User: The target is malate dehydrogenase from Boletales, possibly a single domain of it: MFRLVALTTAALAVAWTTTSPSSMSCDLSDARIQVPANQTQLVAPDYAPRYVGIAVGTQNYTCNATSSTYSLAGAVADIIDSSCLYGTFAFNDAPAIMYEAWKNTDEQATPQQVIAALNELPVLSVLGQHYYVPNPSGSGVSPKWDFTSSGANKGNANAYMIGAKVGDIESPDSQTNIDSLMVKNIQGELADLVFRVENNGGQPPASCSAGEAQNITVRYVSQYWFFGGSARD

The starting binder is a nanobody: QVQLQESGGGLVQPGGSLRLSCAASGFPLSEYDMRWYRQAPGEEREFVAFINDNGDATNYADSVKGRFTISRDNGKNTLYLQMNSLKPEDTAVYFCVAFLSSRIVSWGQGTQVTVSS

In silico complex, binder last:
């Protein structure tokens, strides 16, 4: 597959009308999130998500000198729209493919640049960004998913969600991969509920040096499912 | 190490109310996500309620939504479960549990709640 694609001889309809600039036309109506059956922390909705995206970025940590462990201080990620992959083999494989490319980049390339260069995937558009903000009702920080500047919600100031974790289970290979989460809306109109699943990387080292705060970033790729919300596409 | 001790259980008639407490010692409760679980005789433990470490998000089992309220007072290092409109099927031993991320750090010893006329 190639970005400019292709100009020509390929059967045009076959070459993935996967023109994936910031298109919102990809149908998720049959998509259902799958969560492990033998746990009670993540409760799958029995209805379709409005968005499924893949975060490519970093988890940011600060050393807590008291506990000699890293504490999550934030994250910075682009959310890549994966809705048009739904129903294809690429949907299940895309997070791992993106992670292998992302973790192996040794330069200042952006997540978008790295993902756009992948031959294994069609060109995918950006839904928005994920980062942390001050907690709206108290101290500390809260995760935010911000779709106000990209994709179908560009220009809609309400198309964001600030959330609070309500469920948290280990991922496979939990020393490397961050936990799967269920996150409830505390502000914004983008979604009522967001899940983080299909996690690749992002875990910090098991301990940090006592006596000094040390800030680190750890690369990760995760799939996010967005349910509900009142923001207009 | 976090030590957890529940209290406030007892015998109550259907429609009545109880407030369970879970006192933590050893470490600040504010560093942990907290849950209540319950176990009826002959049954597996089941989830009842969740509250995150700073108290701004909660979640409940469907069987208790609207009747039970989880809360925490980090200044008193104590977790609470207010149980209203109690039903016989709420009869169980209730446990508080501390979590760090997905990991259980400590279980309480349990407090019996019995709802019968």
């Amino acid at each position: 597959m190639f970005r400019l694609v292709a100009l020509t001889t390929a059967a045009l309809a076959v070459a993935w009308t996967t023109t994936s600039p910031s298109s919102m036309s990809c149908d998720l109506s049959d998509a259902r999130i799958q969560v492990p059956a033998n746990q009670t922390q993540l409760v799958a909705p029995d209805y379709a998500p409005r968005y499924v995206g893949i975060a490519v970025g970093t988890q940011n940590y600060t050393c807590n000198a008291t506990s000699s462990t890293y504490s999550l201080a934030g994250a910075v990620a682009d959310i890549i729209d994966s809705s048009c992959l739904y129903g294809t083999f690429a949907f299940n494989d895309a997070p791992a493919i993106m992670y292998e490319a992302w973790k192996n980049t040794d330069e200042q390339a952006t997540p978008q640049q790295v993902i756009a260069a992948l031959n294994e995937l069609p060109v995918l558009s950006v839904l928005g960004q994920h980062y942390y903000v001050p907690n709206p009702s108290g101290s500390g920080v809260s995760p935010k998913w911000d779709f106000t500047s990209s994709g179908a919600n560009k220009g809609n100031a309400n198309a964001y969600m600030i959330g609070a974790k309500v469920g948290d289970i280990e991922s496979p290979d939990s020393q490397t991969n961050i936990d799967s989460l269920m996150v409830k809306n505390i502000q914004g109109e983008l979604a009522d509920l967001v899940f983080r699943v299909e996690n690749n990387g992002g875990q910090p080292p098991a301990s940090c040096s006592a006596g000094e705060a040390q800030n680190i970033t750890v690369r990760y790729v995760s799939q996010y499912w967005f349910f509900g919300g009142s923001a207009r596409d | 190490q976090v030590q957890l001790q529940e209290s406030g259980g007892g015998l109550v008639q259907p429609g009545g109310s109880l407030r369970l407490s879970c006192a933590a010692s050893g470490f600040p409760l504010s560093e942990y996500d907290m849950r209540w679980y319950r176990q009826a005789p002959g049954e597996e433990r089941e989830f009842v309620a969740f509250i995150n470490d700073n108290g701004d998000a909660t979640n409940y089992a469907d069987s208790v939504k609207g009747r039970f309220t989880i809360s925490r007072d980090n200044g008193k290092n104590t977790l609470y479960l207010q149980m209203n409109s109690l039903k016989p099927e709420d009869t169980a031993v209730y446990f508080c549990v501390a979590f760090l991320s997905s990991r259980i750090v400590s279980w309480g010893q349990g407090t019996q709640v019995t709802v019968s006329s």

Where do they meet?

Expert: All structures and outcomes here come from computation, and none is measured. Numbering runs sequentially along each chain, without an antibody scheme.

The site centres on a target strand carrying Lys165, which forms a salt bridge with the binder's CDR1 residue Asp33. In CDR2, Phe50 rests against target Lys165 and Val166, while Asp56 and the Thr58 backbone hydrogen-bond to target Asn135 and Lys184, respectively. In CDR3, Ser102 lies along target Asp168, Ile169 and Glu170 and hydrogen-bonds to Asp179. Binder Arg35 and framework Phe47 meet a target loop at Gln41 and Thr40.

User: What happens with N54I, N59Y and S102Y together?

Expert: This candidate comes out far behind the start in the prediction. Binder Asn54 and Asn59 only graze the target, whereas Ser102 fits closely, and the mutant has no reliable pose. Tyrosine may be too bulky at 102, but the three mutations cannot be separated.

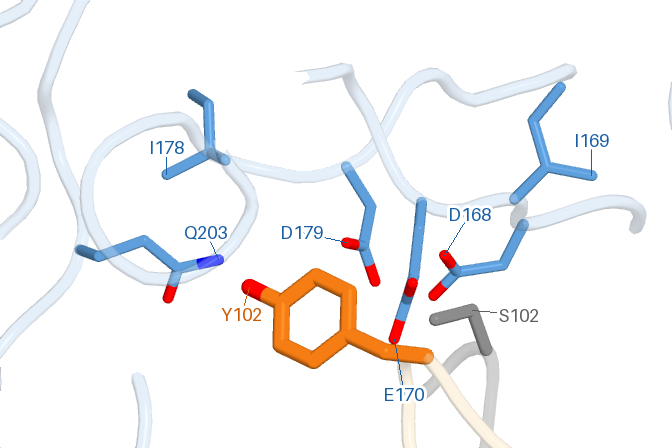
S102Y overlaid on the earlier pose near target Asp168, Ile169, Glu170 and Asp179, with the old side chain gray, the new one orange and target residues blue. These views use one predicted model apiece and draw its polar contacts as dashes; the text follows the consensus of the predictions, so the two can differ.

User: And N54L, S101N and S102A?

Expert: Predicted binding is much stronger, making this the current lead. Binder Leu54 settles against target Asn135, which asparagine only brushes. Binder Asn101 stays as peripheral as the serine it replaces. Ala102 keeps the packing along target Asp168 to Glu170 and bonds to Asp179 through its backbone, so that link needs no hydroxyl. This candidate alone cannot apportion the gain.

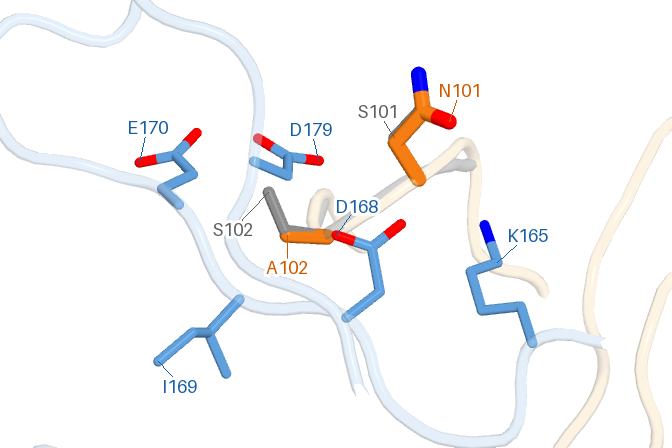
S102A and S101N beside target Lys165, Asp168, Ile169, Glu170 and Asp179.

User: From there, what about L54F, N101L and A102P?

Expert: Predicted affinity falls sharply. The contacts of binder Leu54 and Ala102 give way to an uncertain placement. Proline lacks a backbone NH and might break the bond to target Asp179, though the other mutations could contribute.

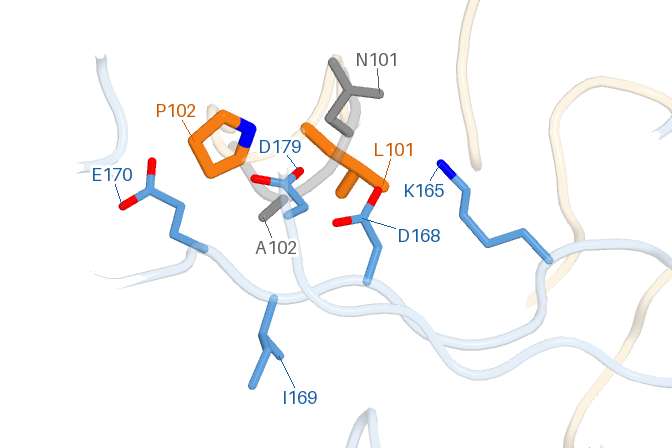
A102P and N101L overlaid on the earlier pose, near target Lys165, Asp168 and Asp179.

User: How does E31K fare in CDR1?

Expert: It is predicted to be strongly deleterious. Neither glutamate nor lysine holds a steady target contact here, so the contacts do not explain the loss.

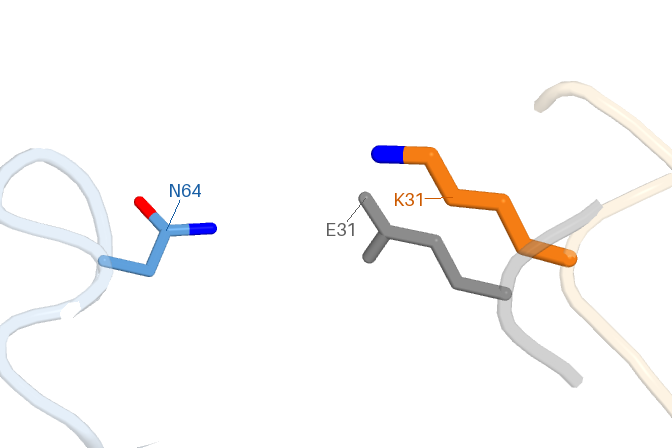
E31K with target Asn64.

User: What if A102S restores the serine?

Expert: Predicted binding is much weaker. Serine still lies against target Asp168 and Ile169, but the Glu170 contact and the backbone bond to Asp179 disappear. This isolates alanine's value in the current lead. Since serine does bond to Asp179 in the starting design, its fit probably depends on the surrounding residues.

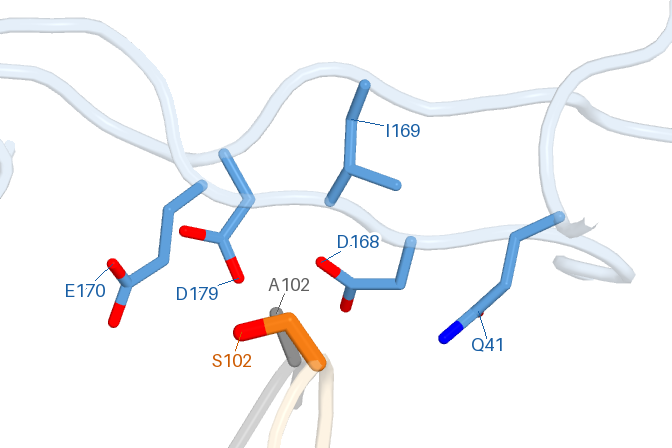
A102S with target Asp168, Ile169, Glu170 and Asp179.

User: What does A57M do in CDR2?

Expert: It comes out far behind in the prediction. Binder Ala57 sits against target Ala164, while the methionine version cannot be placed with confidence. The longer side chain may not fit so close to the strand.

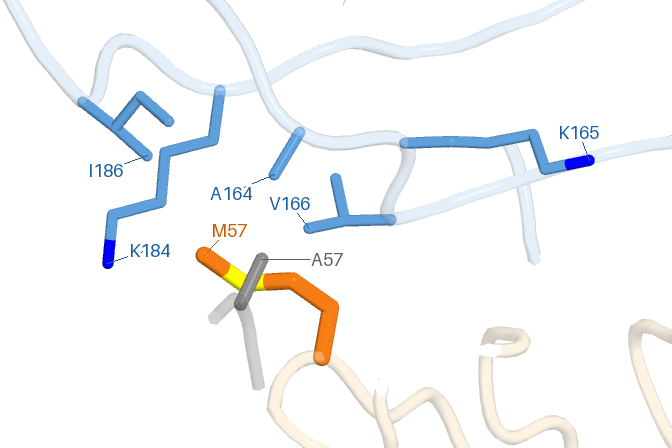
A57M near target Ala164, Val166, Lys184 and Ile186.

User: And N52S?

Expert: Predicted affinity drops steeply. Binder Asn52 only skims target Ala164 and Lys165, yet serine leaves no dependable pose. Such light contacts hardly explain this; the amide might help shape CDR2.

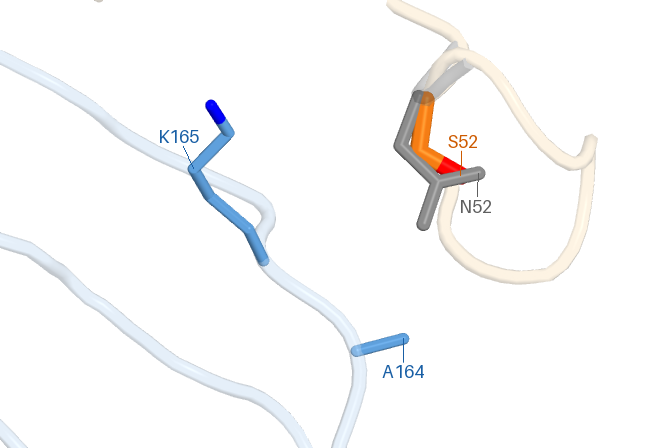
N52S overlaid on the earlier pose beside target Ala164 and Lys165.

User: What about a larger residue there, N52Y?

Expert: Predicted binding is again much weaker. The light touch on the target strand is replaced by an unresolved placement. With both smaller and larger residues losing, asparagine's particular length and polarity seem to matter.

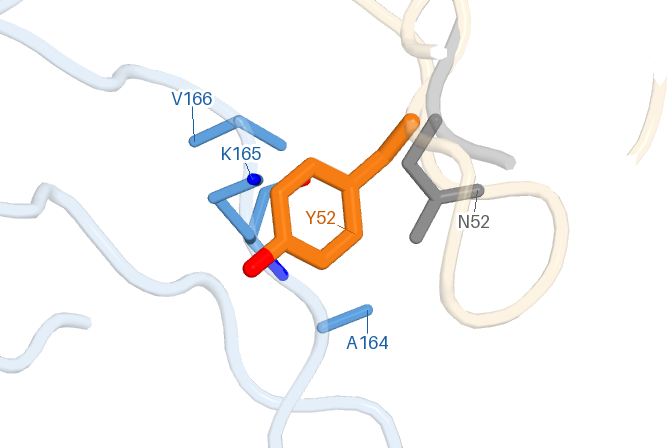
N52Y overlaid on the earlier pose beside target Ala164, Lys165 and Val166.

User: How does D33L compare with the current lead?

Expert: It is predicted to be highly deleterious. Leucine cannot form binder Asp33's salt bridge with target Lys165, and no convincing pose emerges. Asp33 also sits near the like-charged target Asp168, but the bridge apparently outweighs any repulsion.

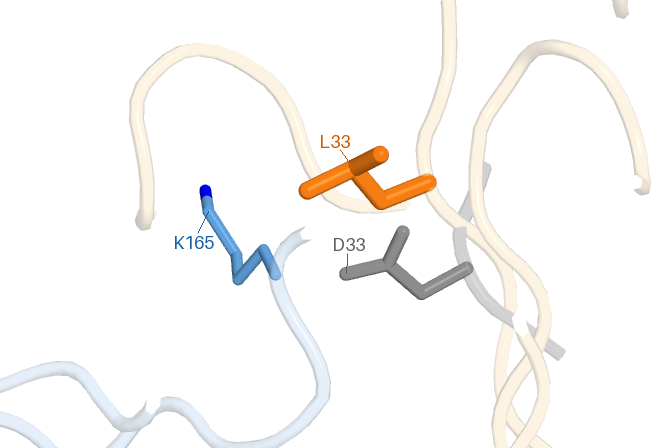
D33L with target Lys165.

User: And F50Q?

Expert: It is predicted to be roughly neutral, so the current lead keeps Phe50. The ring's packing against target Lys165 and Val166 is traded for hydrogen bonds to target Gln41 and the Val166 backbone. Binder Glu31 gains a bond to target Asn64, and binder Asn52 to the target's Lys165 backbone, while binder Thr58 loses its link to target Lys184. The gains and losses seem to cancel.

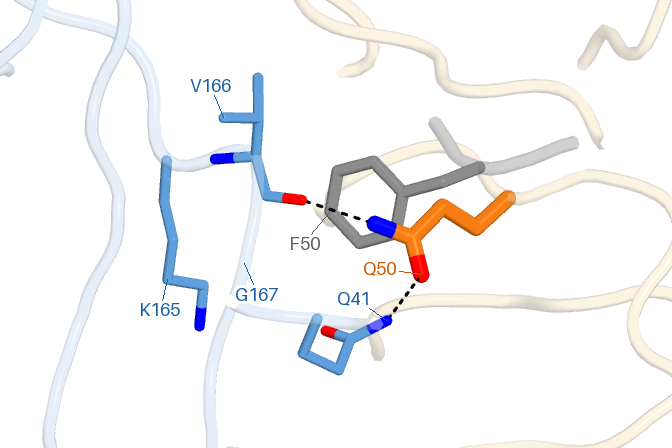
F50Q among target Gln41, Lys165, Val166 and Gly167.

User: What comes of L54Y?

Expert: Predicted affinity falls. Tyrosine leans on target Asn135 as leucine does, and binder Asn101 even gains a hydrogen bond to target Lys165, so the contacts leave the decline unexplained.

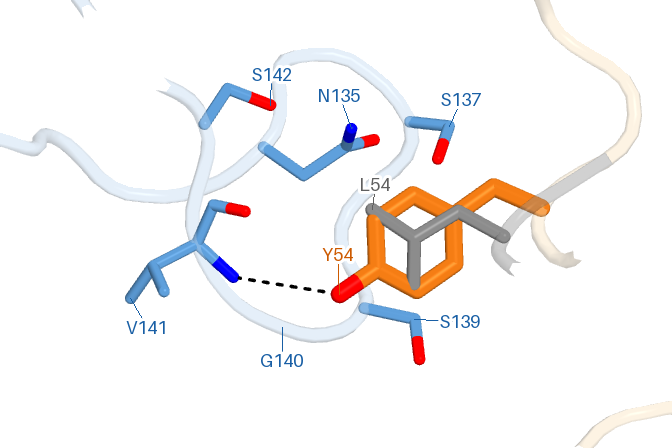
L54Y near target Asn135, Ser139, Gly140 and Val141.

User: What about E31K, Y32L and N52F together?

Expert: This candidate lands far behind in the prediction. Binder Glu31 and Tyr32 have no stable target partners, Asn52 has only slight contact, and the mutant's position is uncertain. The loss agrees with E31K alone and the other replacements at 52, but says nothing separate about Y32L.

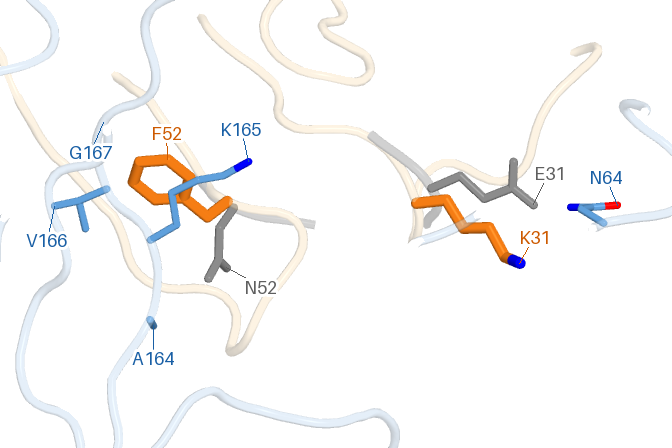
N52F and E31K overlaid on the earlier pose, with target Asn64, Ala164 and Lys165.

User: And I104P in CDR3?

Expert: Predicted affinity rises, and this becomes the current lead. Neither residue at 104 steadily touches the target, but binder Ala102 gains a backbone hydrogen bond to target Asp168. Proline restricts backbone rotation and may hold the loop in a suitable shape.

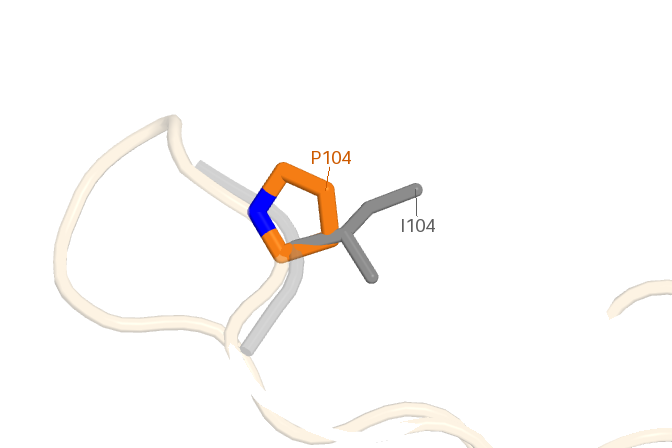
I104P, with no target residue close enough to be drawn.

User: With that in place, how does N59T do?

Expert: Predicted binding is weaker. Threonine presses against target Val166, where asparagine only brushes Val166 and Met182, and binder Glu31 gains a bond to target Asn64. However, binder Ala102 loses its backbone bond to target Asp168. These mixed changes give no clear cause.

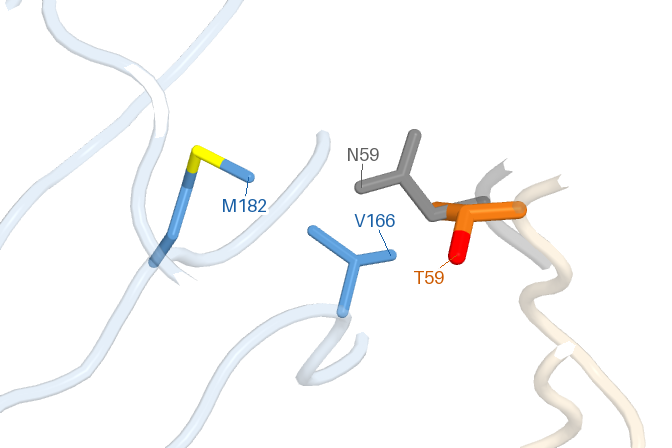
N59T with target Val166 and Met182.

User: What does A102P do alone?

Expert: It is predicted to be severely deleterious. The backbone of binder Ala102 bonds to target Asp168 and Asp179, whereas proline yields no trustworthy pose. Its ring removes the backbone NH and may distort this close-fitting segment, consistent with the earlier combination containing A102P.

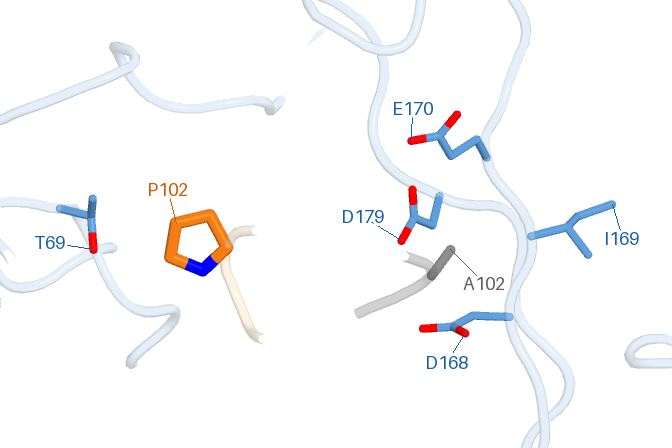
A102P overlaid on the earlier pose near target Asp168, Ile169, Glu170 and Asp179.

User: And F50L, T58L and N59V?

Expert: Predicted affinity falls a long way. In the current lead, Phe50 covers target Lys165 and Val166, with binder Thr58 and Asn59 at the fringe; the mutant has no settled placement. Losing the ring or the polar neighbours could be responsible, but no mutation is isolated.

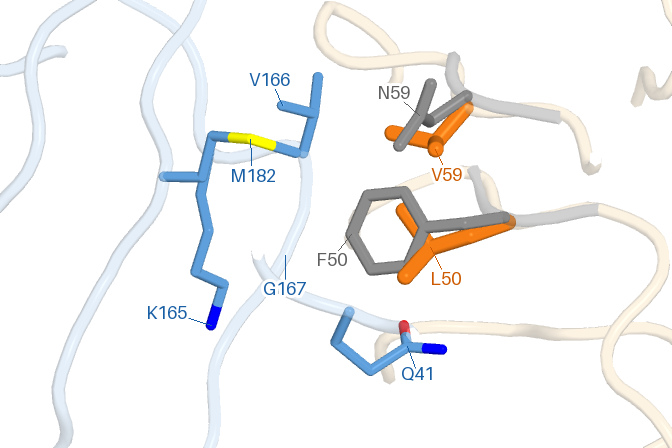
F50L and N59V overlaid on the earlier pose near target Gln41, Lys165, Val166 and Met182.

User: What about A57G?

Expert: It comes out ahead in the prediction and becomes the current lead. Glycine gives up alanine's packing against target Ala164 and only skims the strand, but its neighbours engage. Binder Asn52 bonds to the target's Lys165 backbone, and binder Asp56 and Asn59 settle against target Ala164 and Val166, respectively. Binder Ala102 loses its bond to target Asp168, so that bond appears dispensable. Removing the methyl may let CDR2 seat more closely, which also fits methionine's loss here.

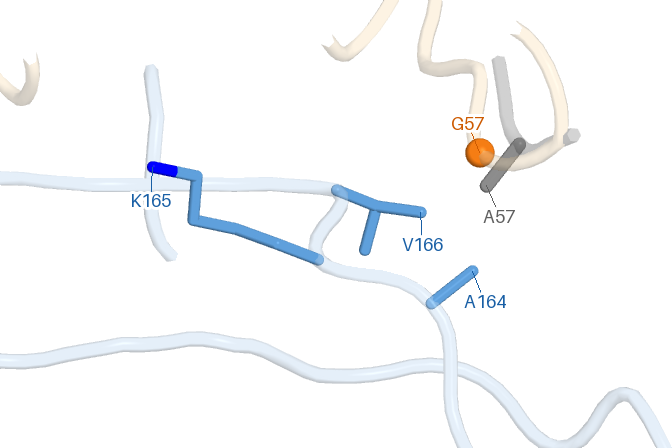
A57G beside target Ala164, Lys165 and Val166.

User: Which design is best overall?

Expert: The candidate carrying N54L, A57G, S101N, S102A and I104P, whose predicted binding is much stronger than the start's and whose interface is confidently modelled.

Its sequence is: QVQLQESGGGLVQPGGSLRLSCAASGFPLSEYDMRWYRQAPGEEREFVAFINDLGDGTNYADSVKGRFTISRDNGKNTLYLQMNSLKPEDTAVYFCVAFLNARPVSWGQGTQVTVSS

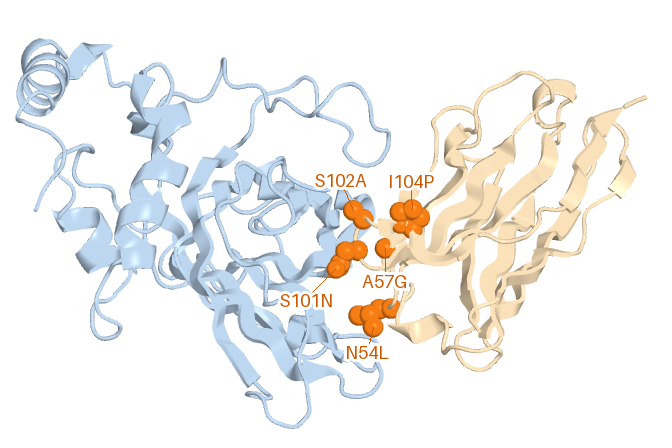
The whole final complex, with the target pale blue, the binder pale orange and side chains that differ from the start as orange spheres.

User: What does this target want from a binder?

Expert: The predictions favor a close fit along target Ala164 to Glu170, with complementary charges. In the final model, binder Asp33 pairs with target Lys165, and binder Arg103 with target Glu170. Binder Arg35 and Phe47 hold the target's Thr40 and Gln41 loop, and binder Asp56 bonds to target Asn135, although these three and Arg103 are untested by mutation.

On the binder, small residues are favored against the strand: alanine at 102 and glycine at 57. Asparagine suits 52, where it reaches the target backbone, and does better than threonine at 59. Leucine is preferred to tyrosine at 54, position 50 accepts either phenylalanine's packing or glutamine's hydrogen bonds, and proline helps at 104, away from direct contact.

The predictions argue against proline or serine at 102, a long side chain at 57, lysine at 31, and giving up the acid at 33 or the amide at 52.